User: The target is a bacterial DUF1858 domain-containing protein, and the binder is an antibody Fv.

Target sequence: MTENNKNANIITGDETFGEVIQKYPQVIPVFFQFGLHCIGCHISAYESIKDGAAAHGVEVEKLIEALNKAVNEPKKD

Starting design: VH: EVQLQQPGPVLVKPGPSVKISCKASGFTDTRYFMHWVKQSHGKSLEWIGLVDTKKLKTYYNQQFKGKATLTVDTSSSTAYMDLNSLTSEDSAVYYCTRVPSSYPELTVWGTGTTVTVSS VL: QIVLTQSPALMAASPGEKVTITCSVSSSLLASYHHWYQQKSETSPKPWIYGTSNLASGVPVRFSGSGSGTSYSLTISSMEAEDAATYYCQQEYGLRWTFGGGTKLEIK

Co-folded model of the target and the binder:
């Protein structure tokens, strides 16, 4: 069942915040839900998701899972 | 002290290409993003694109896709921009600008290269 | 496509005057950054204000930045001759950069 979803894991965490926001703007609410409220202030667009999440005490694997869920879901509008 | 050294002014003919270097010195971090910016004759700045120096992945402003090619040689700490199919509209000052991965306030701009395409 | 409109395009101020330069962004984008650069004749742009309100290293405290959404400003509390320059605003969204057209500030 879950084996098929491994190939839909588009975001690995090695990408930067800026890269992912630019390509998949629907992830912005996910970052806010995980307490990364400074995406639009001082969090670097150039920092990797793994490093930025770890620096803010965010569980990286849960964040990556949520990001991929948001990217893989059909658009609601 | 940190520097991004670019060549001085170049005069070129329409048609072929020109390759502009951007040599970094004095930096200690190993991952950064090199952006390139065009400034046309006293006009606003136009973003050309960037290269992620760790992944060697490039991102272009759609306006410059096919016109500019961005590369980096990490062994020499030198970034390059190649402009092809030169026309007079390519006459401008071109800047490289380095953005570190963690601290964007430490962004550094190159010395600029004036390209003049004569007809 | 995002457009940054600076106002005024050209202005002059006497020493001691308060100066305000504005930058309008055509639409508000979450997770974007807004920056200012100073450029003097025949030199590279210098980072001046980053993240809306943070002064870059070496920038005099008479400078300040503010704004949110679609409206941003750079203010000089008391104009000095060395402040004569062209100022550019910039929006950074994702990895893309967009610049304003510049404001040329002259000393009277």

Where do they meet?

Expert: The site combines a helical patch, including target Gly18, Glu19, Ile21, Gln22 and Ile28, with a loop carrying target Tyr46. All structures and effects here come from computation, not from experiment. Numbering is sequential along each chain, and binder residues are marked heavy or light.

User: Light Leu30 in CDR-L1 rests on target Ile28. Light Leu95 in CDR-L3 lies against target Gly18, Glu19 and Tyr46, with a backbone hydrogen bond to Gln22. What does light Leu30Met/Leu95Ser do?

Expert: The mutant ranks lower than the start, which remains the template, the design that substitutions are made on. No reliable pose emerges. Serine may be too small to cover leucine's patch, but the two effects cannot be separated.

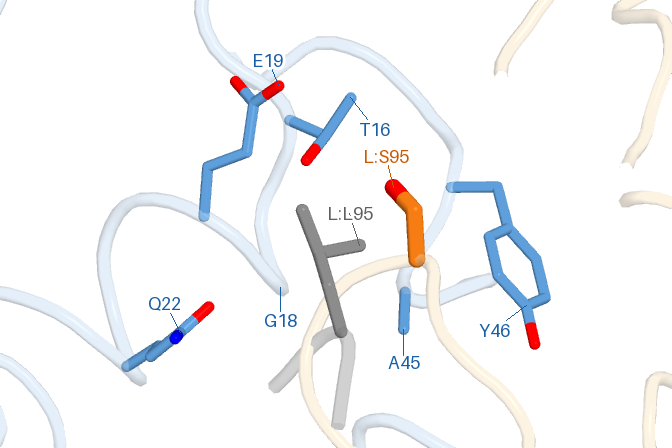
Light Leu95Ser near target Gly18, Glu19, Gln22 and Tyr46, with the old side chain gray, the new one orange and target residues blue. Here and below, any dashes link polar atoms that lie close in one sampled model; the text counts only contacts that most of the models share.

User: Light Gly94 in CDR-L3 grazes target Gly18, Gln22 and Ala45. How does light Gly94Leu fare?

Expert: It is predicted to be deleterious. Its placement is uncertain, but there may be little room for a side chain here, or the loop may need glycine's flexibility.

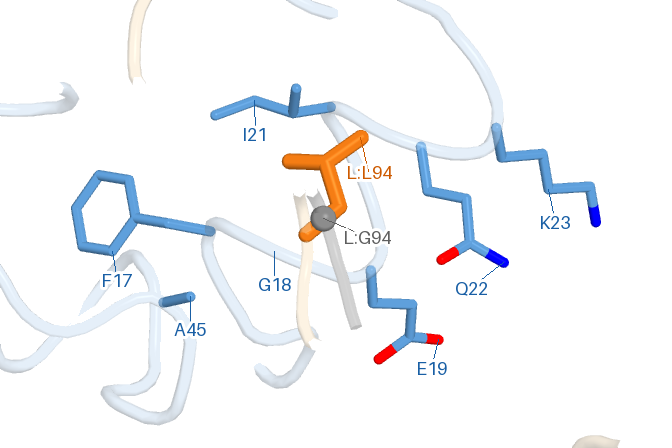
Light Gly94Leu, laid onto the template's pose, near target Gly18, Gln22 and Ala45.

User: Heavy Ser101 in CDR-H3 makes backbone hydrogen bonds to target Ser44 and Glu47. What about heavy Ser101Ala?

Expert: The substitution is predicted to be neutral, so the template stays. Alanine only brushes target Tyr46 and Glu47, suggesting that those bonds contribute little.

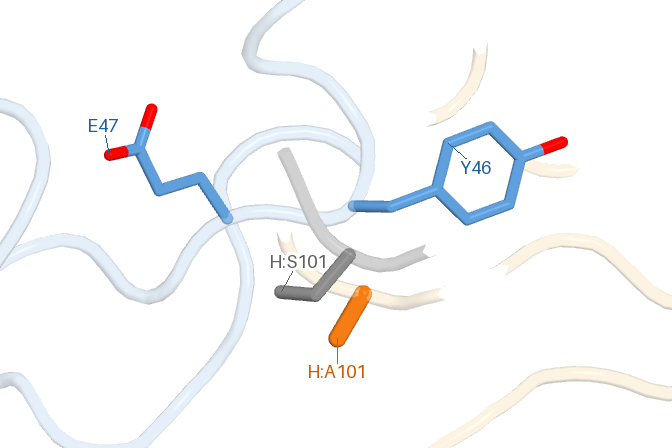
Heavy Ser101Ala beside target Tyr46 and Glu47.

User: And heavy Phe33Trp, in CDR-H1, where phenylalanine sits against target Thr16 and Tyr46?

Expert: It ranks about level and is not kept. Another aromatic ring may serve similarly, though there is no dependable pose to show it.

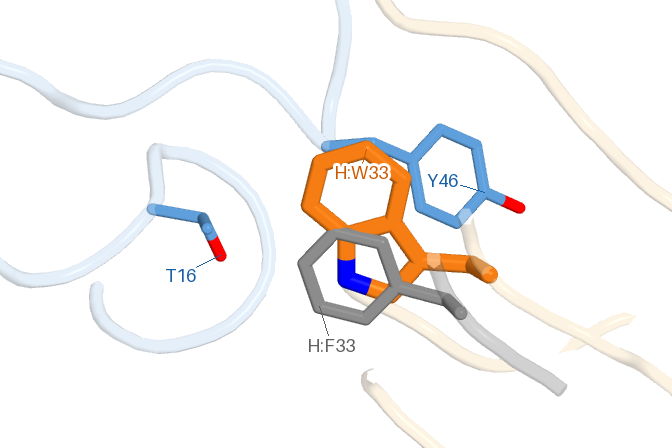
Heavy Phe33Trp with target Thr16 and Tyr46.

User: Suppose heavy Ser101Ala joins light Leu30Glu/Leu95Tyr, changing the serine by target Ser44 and Glu47, the leucine on Ile28, and the leucine spanning Gly18, Glu19 and Tyr46?

Expert: This mutant comes out ahead in the prediction and becomes the template. Light Tyr95 keeps leucine's contacts, packs against target Gln22 and adds a hydrogen bond to Thr16. Light Glu30 meets target Phe32, heavy Ala101 makes only faint contact, and light Tyr93 gains target Ile28.

A broad ring tipped with a hydroxyl plausibly suits the partly polar patch around light 95. Since the heavy substitution is neutral alone, the light pair probably matters more, but neither can take sole credit.

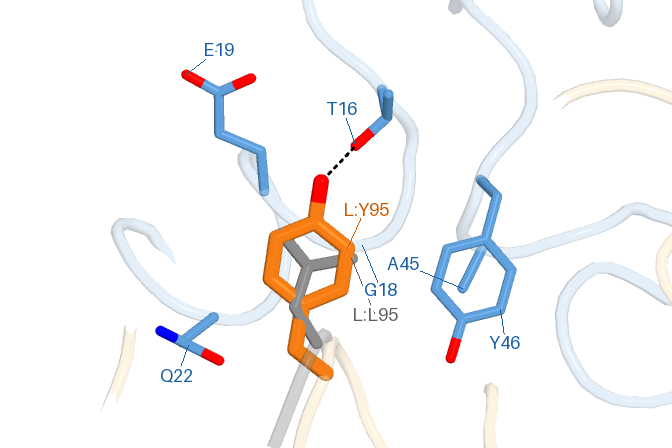
Light Leu95Tyr among target Thr16, Gly18, Glu19, Gln22 and Tyr46.

User: Light Gly51 in CDR-L2 has no consistent contact, while light Tyr95 now bridges target Thr16, Gln22 and Tyr46. What happens with light Gly51Phe/Tyr95Glu?

Expert: The pair is expected to reduce affinity sharply, and its pose is unresolved. Glutamate removes the ring and may be repelled by target Glu19, although the added bulk at light 51 could also hurt.

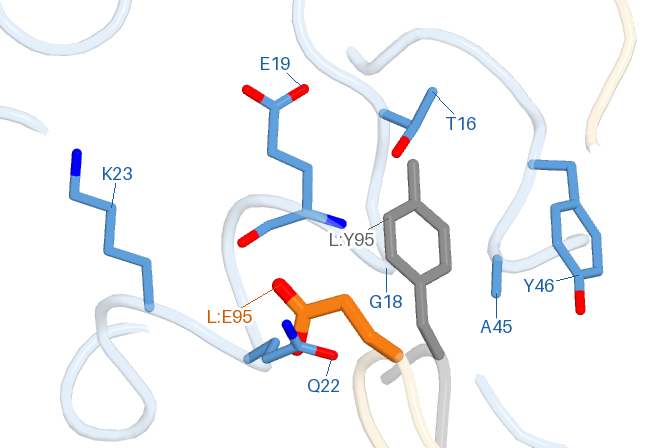
Light Tyr95Glu, overlaid on the template's pose, near target Thr16, Glu19 and Tyr46.

User: Heavy Ala101 skims target Ser44, Tyr46 and Glu47. How does heavy Ala101Ile compare?

Expert: The ranking is essentially unchanged, and alanine stays. Isoleucine leans on target Glu47 and makes a backbone hydrogen bond to Ser44. With serine, alanine and isoleucine behaving alike, this position seems tolerant.

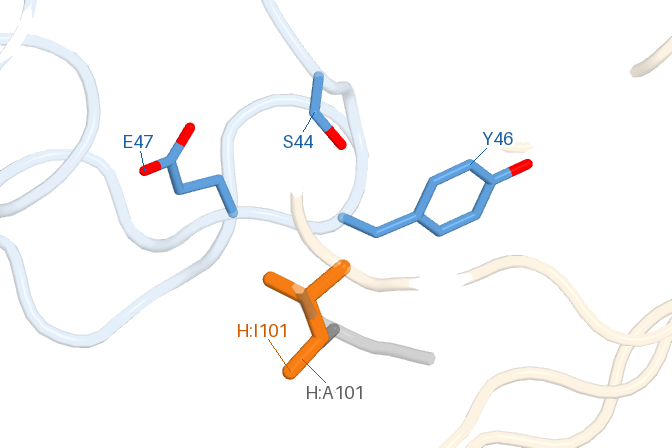
Heavy Ala101Ile beside target Ser44, Tyr46 and Glu47.

User: What of light Tyr95Asn alone, replacing the ring that bonds to target Thr16 and covers Gly18, Glu19, Gln22 and Tyr46?

Expert: It is predicted to diminish binding. No trustworthy pose is available, but asparagine can also form hydrogen bonds, so polarity alone seems insufficient. Tyrosine's reach and packing surface probably matter.

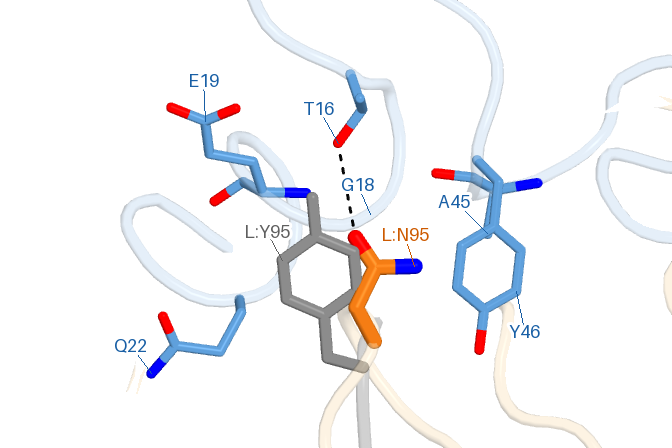
Light Tyr95Asn near target Thr16, Glu19, Gln22 and Tyr46.

User: In this template, light Gly94 lightly contacts target Gly18, Ile21 and Ala45. What does light Gly94Phe give?

Expert: A mutant that ranks far lower, with no settled pose. Together with the leucine result, this suggests that bulk here crowds the target helix or distorts CDR-L3.

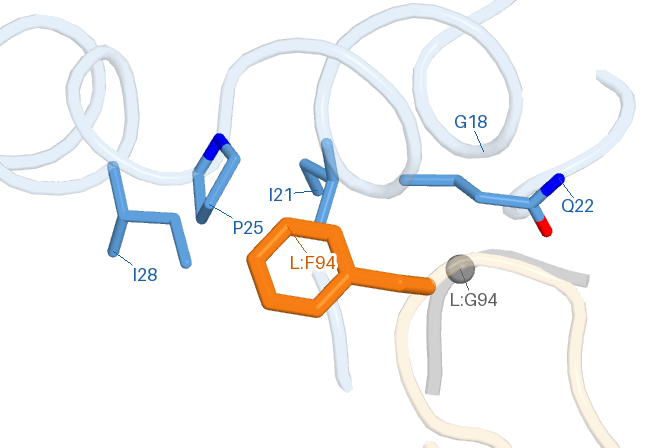
Light Gly94Phe, placed on the template's pose, near target Gly18, Ile21 and Gln22.

User: Light Ala31 in CDR-L1 touches target Ile28. What is predicted for light Ala31Phe?

Expert: It is expected to enhance affinity and is carried forward. The ring reaches target Ile21, Phe31, Phe32, Leu36 and His37, while light Tyr33 loses a contact with target Gly40. Phenylalanine likely fills a mostly hydrophobic hollow that alanine's methyl group leaves open.

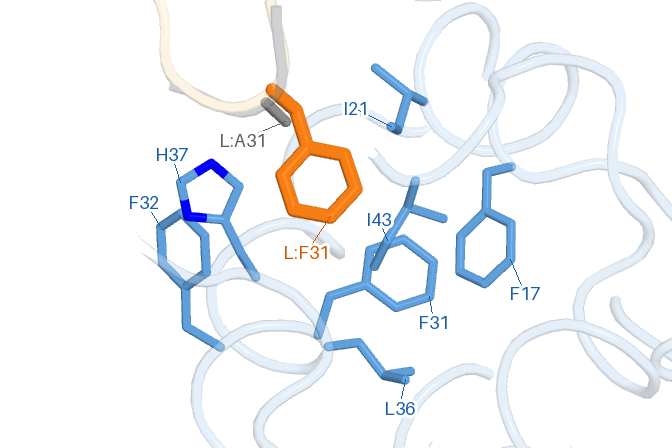
Light Ala31Phe among target Ile21, Phe31, Phe32, Leu36 and His37.

User: Heavy His35 in CDR-H1 hydrogen-bonds to target Tyr46, and light Glu30 lies on target Phe32. How about heavy His35Tyr with light Glu30Leu?

Expert: That comes out far behind in the prediction and cannot be placed reliably. The larger tyrosine may disrupt the fit around target Tyr46, but the reversion at light 30 could contribute too.

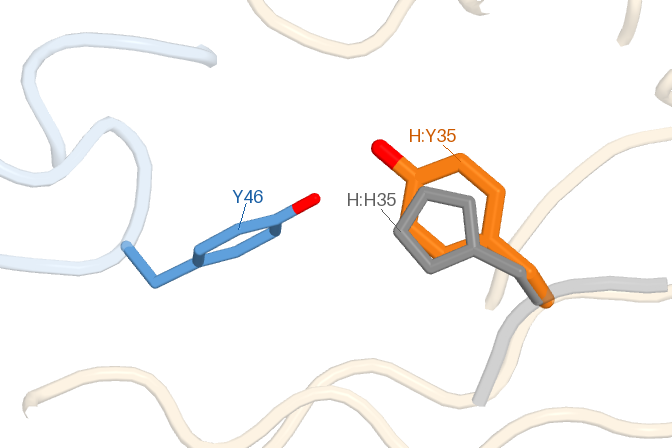
Heavy His35Tyr, superimposed on the template's pose, beside target Tyr46.

User: Light Tyr33 in CDR-L1 hydrogen-bonds to the backbone of target Ile43. What follows from light Tyr33Gly?

Expert: The substitution is predicted to be beneficial and enters the template. Glycine only grazes target Ile39, but light Phe31 now packs against that residue. Elsewhere, heavy Tyr59 loses its contacts with target Glu19. Removing the bulky tyrosine may let the target loop settle around light Phe31, outweighing the lost hydrogen bonds.

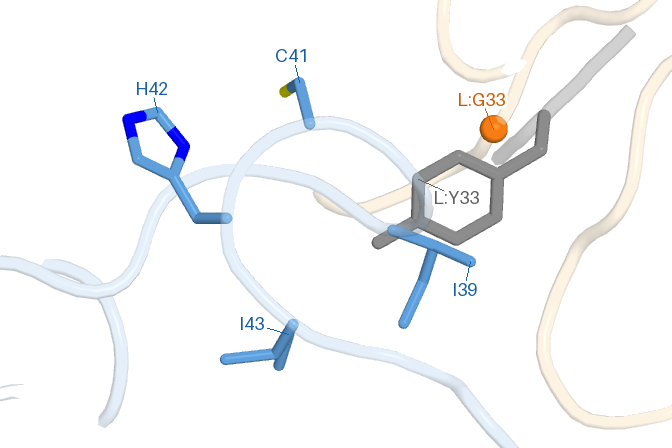
Light Tyr33Gly near target Ile39, Cys41, His42 and Ile43.

User: Heavy Tyr103 in CDR-H3 has no lasting contact, and light Arg96 in CDR-L3 just reaches target Gln22. And heavy Tyr103Ser with light Arg96Ser?

Expert: Together they are predicted to boost binding, and both are kept. Light Ser96 hydrogen-bonds to target Gln22 through both backbone and side chain. Heavy Ser103 still lacks a steady partner, but heavy Pro104 now packs against target Tyr46 as light Glu92 stops doing so. The gain could reflect the new bonds, a shift in CDR-H3, or both.

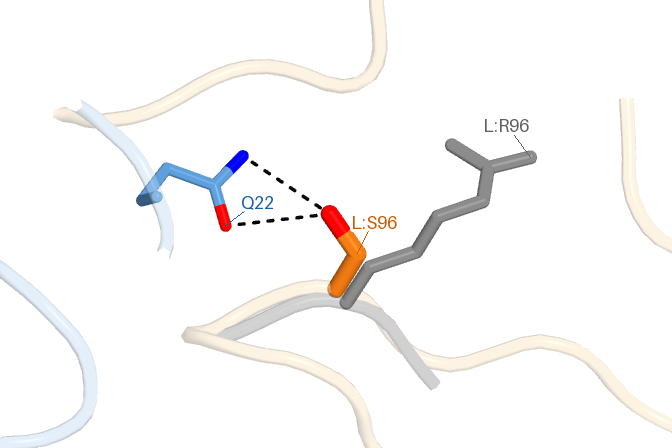
Light Arg96Ser beside target Gln22.

User: Light Tyr93 in CDR-L3 covers target Ile21 and Ile28, and light Tyr95 still spans target Thr16, Gly18, Glu19, Gln22 and Tyr46. Where does light Tyr93Glu/Tyr95Ile rank?

Expert: Far lower than the template. Light Glu93 leaves both isoleucines and merely brushes target Gln22. Light Ile95 retains target Gly18 and Gln22 but loses Thr16, Glu19 and Tyr46. Light Phe31 also loses target Phe17. Giving up both rings probably costs more than is recovered by light Leu29 reaching target Ile28 and light Glu92 repacking against target Tyr46.

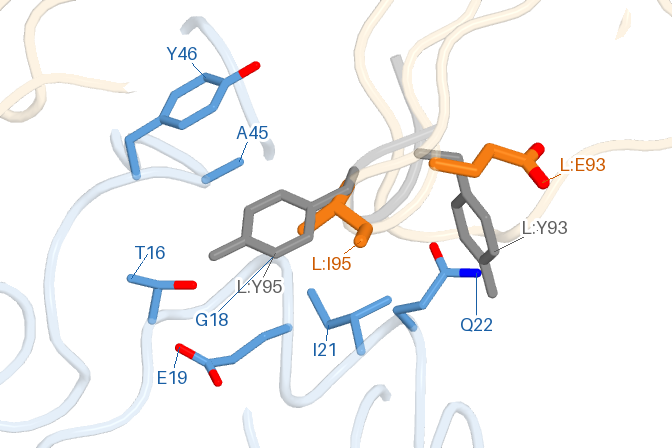
Light Tyr93Glu/Tyr95Ile with target Thr16, Gly18, Ile21, Gln22 and Tyr46.

User: Heavy Tyr59 in CDR-H2 is again hydrogen-bonded to target Glu19 in the current template. What does heavy Tyr59Thr change?

Expert: It is predicted to be neutral, so tyrosine remains. Threonine rests against target Gln22 instead. Either that compensates, or the bond is dispensable, perhaps because heavy Lys55 also engages target Glu19.

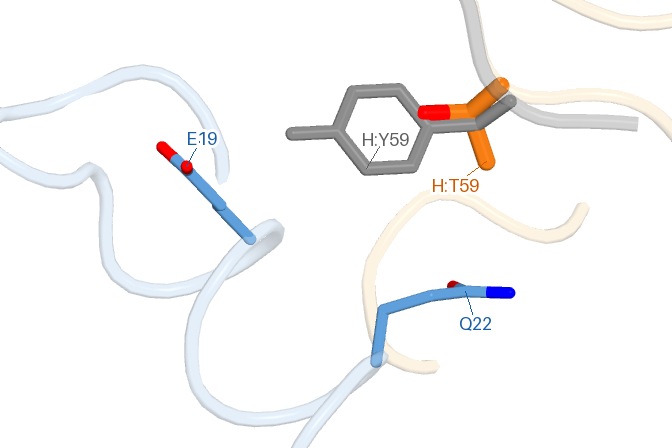
Heavy Tyr59Thr near target Glu19 and Gln22.

User: Heavy Lys55 in CDR-H2 forms a salt bridge with target Glu19, light Ser32 in CDR-L1 skims target Cys38 and Ile39, and light Tyr95 holds its patch around target Gly18. What about heavy Lys55Pro with light Ser32Thr/Tyr95Lys?

Expert: The combination is predicted to be strongly deleterious, and its geometry is uncertain. Proline cannot form the salt bridge and may bend the loop, while lysine lacks tyrosine's ring. None of the three can be singled out.

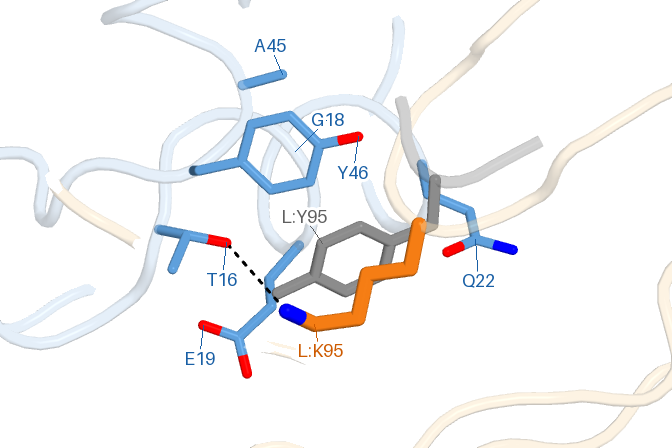
Light Tyr95Lys near target Thr16, Glu19, Gln22 and Tyr46.

User: Consider light Gly94Asp/Tyr95Leu. The glycine grazes target Gly18, Ile21, Gln22 and Ala45, next to the tyrosine bonded to Thr16.

Expert: This is expected to reduce affinity greatly, and no clear pose results. Aspartate may force a charge into a tight space, and leucine has no hydroxyl to offer target Thr16.

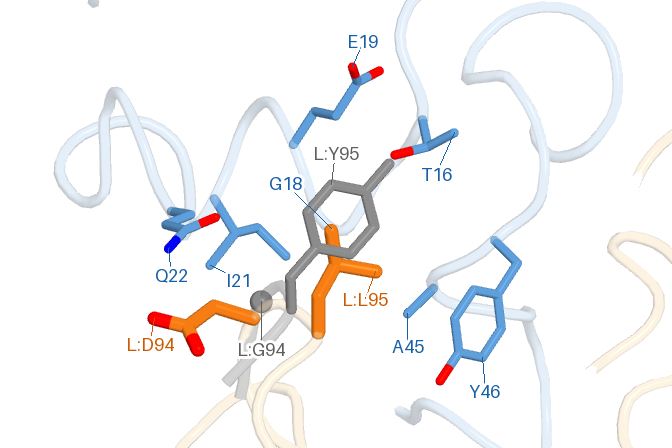
Light Gly94Asp/Tyr95Leu among target Thr16, Gly18, Ile21, Gln22 and Ala45.

User: How does heavy Phe33Leu/Tyr59His do, given the phenylalanine's contact with target Tyr46 and the tyrosine's bond to Glu19?

Expert: It falls far behind in the prediction, without a dependable pose. Since heavy 33 tolerates tryptophan and heavy 59 tolerates threonine, losing the aromatic ring beside target Tyr46 is a plausible cause, though histidine's effect is not isolated.

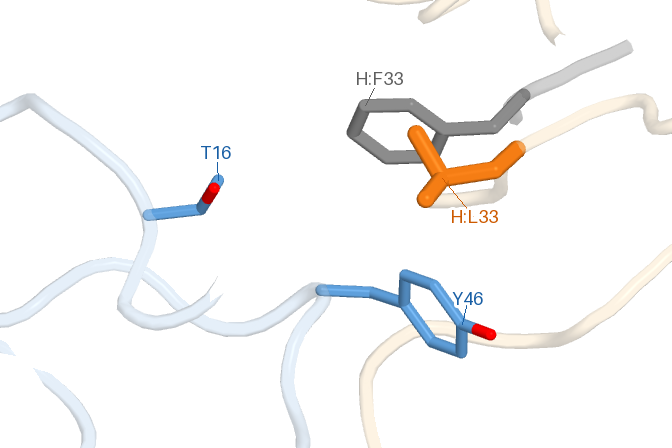
Heavy Phe33Leu with target Thr16 and Tyr46.

User: Which design ranks highest overall?

Expert: The one carrying heavy Ser101Ala/Tyr103Ser and light Leu30Glu/Ala31Phe/Tyr33Gly/Leu95Tyr/Arg96Ser. It ranks far higher than the start, and its interface is predicted with moderate confidence.

Final design: VH: EVQLQQPGPVLVKPGPSVKISCKASGFTDTRYFMHWVKQSHGKSLEWIGLVDTKKLKTYYNQQFKGKATLTVDTSSSTAYMDLNSLTSEDSAVYYCTRVPASSPELTVWGTGTTVTVSS VL: QIVLTQSPALMAASPGEKVTITCSVSSSLEFSGHHWYQQKSETSPKPWIYGTSNLASGVPVRFSGSGSGTSYSLTISSMEAEDAATYYCQQEYGYSWTFGGGTKLEIK

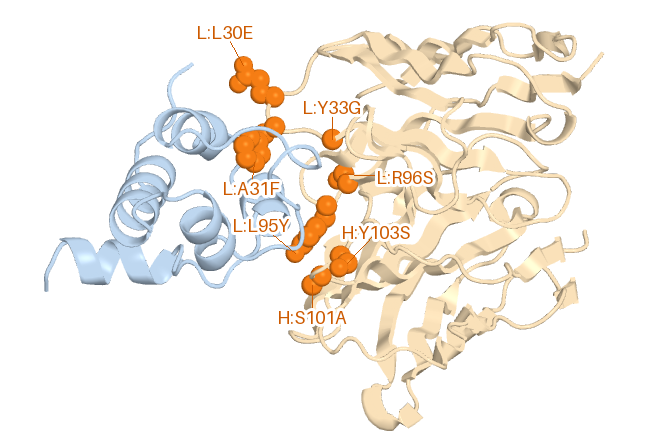
The final complex, with the target pale blue, the binder pale orange and side chains that differ from the start as orange spheres.

User: So what does this target want from a binder?

Expert: The predictions favor aromatic side chains at three patches. Light Phe31 fills the hydrophobic hollow lined by target Phe17, Ile21, Ile28, Phe31, Phe32, Leu36 and Ile39, with light Tyr93 alongside and glycine preferred over tyrosine at light 33. Light Tyr95 covers target Gly18 and Glu19 while bonding to Thr16. An aromatic at heavy 33 meets target Tyr46, which is also enclosed by heavy Val99 and Pro104 and hydrogen-bonded by heavy His35 and light Glu92.

Polar partners complete the modelled interface: heavy Lys55 and Lys57 pair with target Glu19, and light Ser96 with target Gln22. Heavy 101 tolerates variety, and heavy 59 accepts threonine.

The predictions argue most directly against replacing light Gly94 with anything bulky or shrinking light Tyr95 to a small polar residue. On evidence from combined substitutions only, they also discourage acidic residues at light 93 to 95, enlarging heavy His35, and giving up the ring of heavy Phe33 or the charge of heavy Lys55.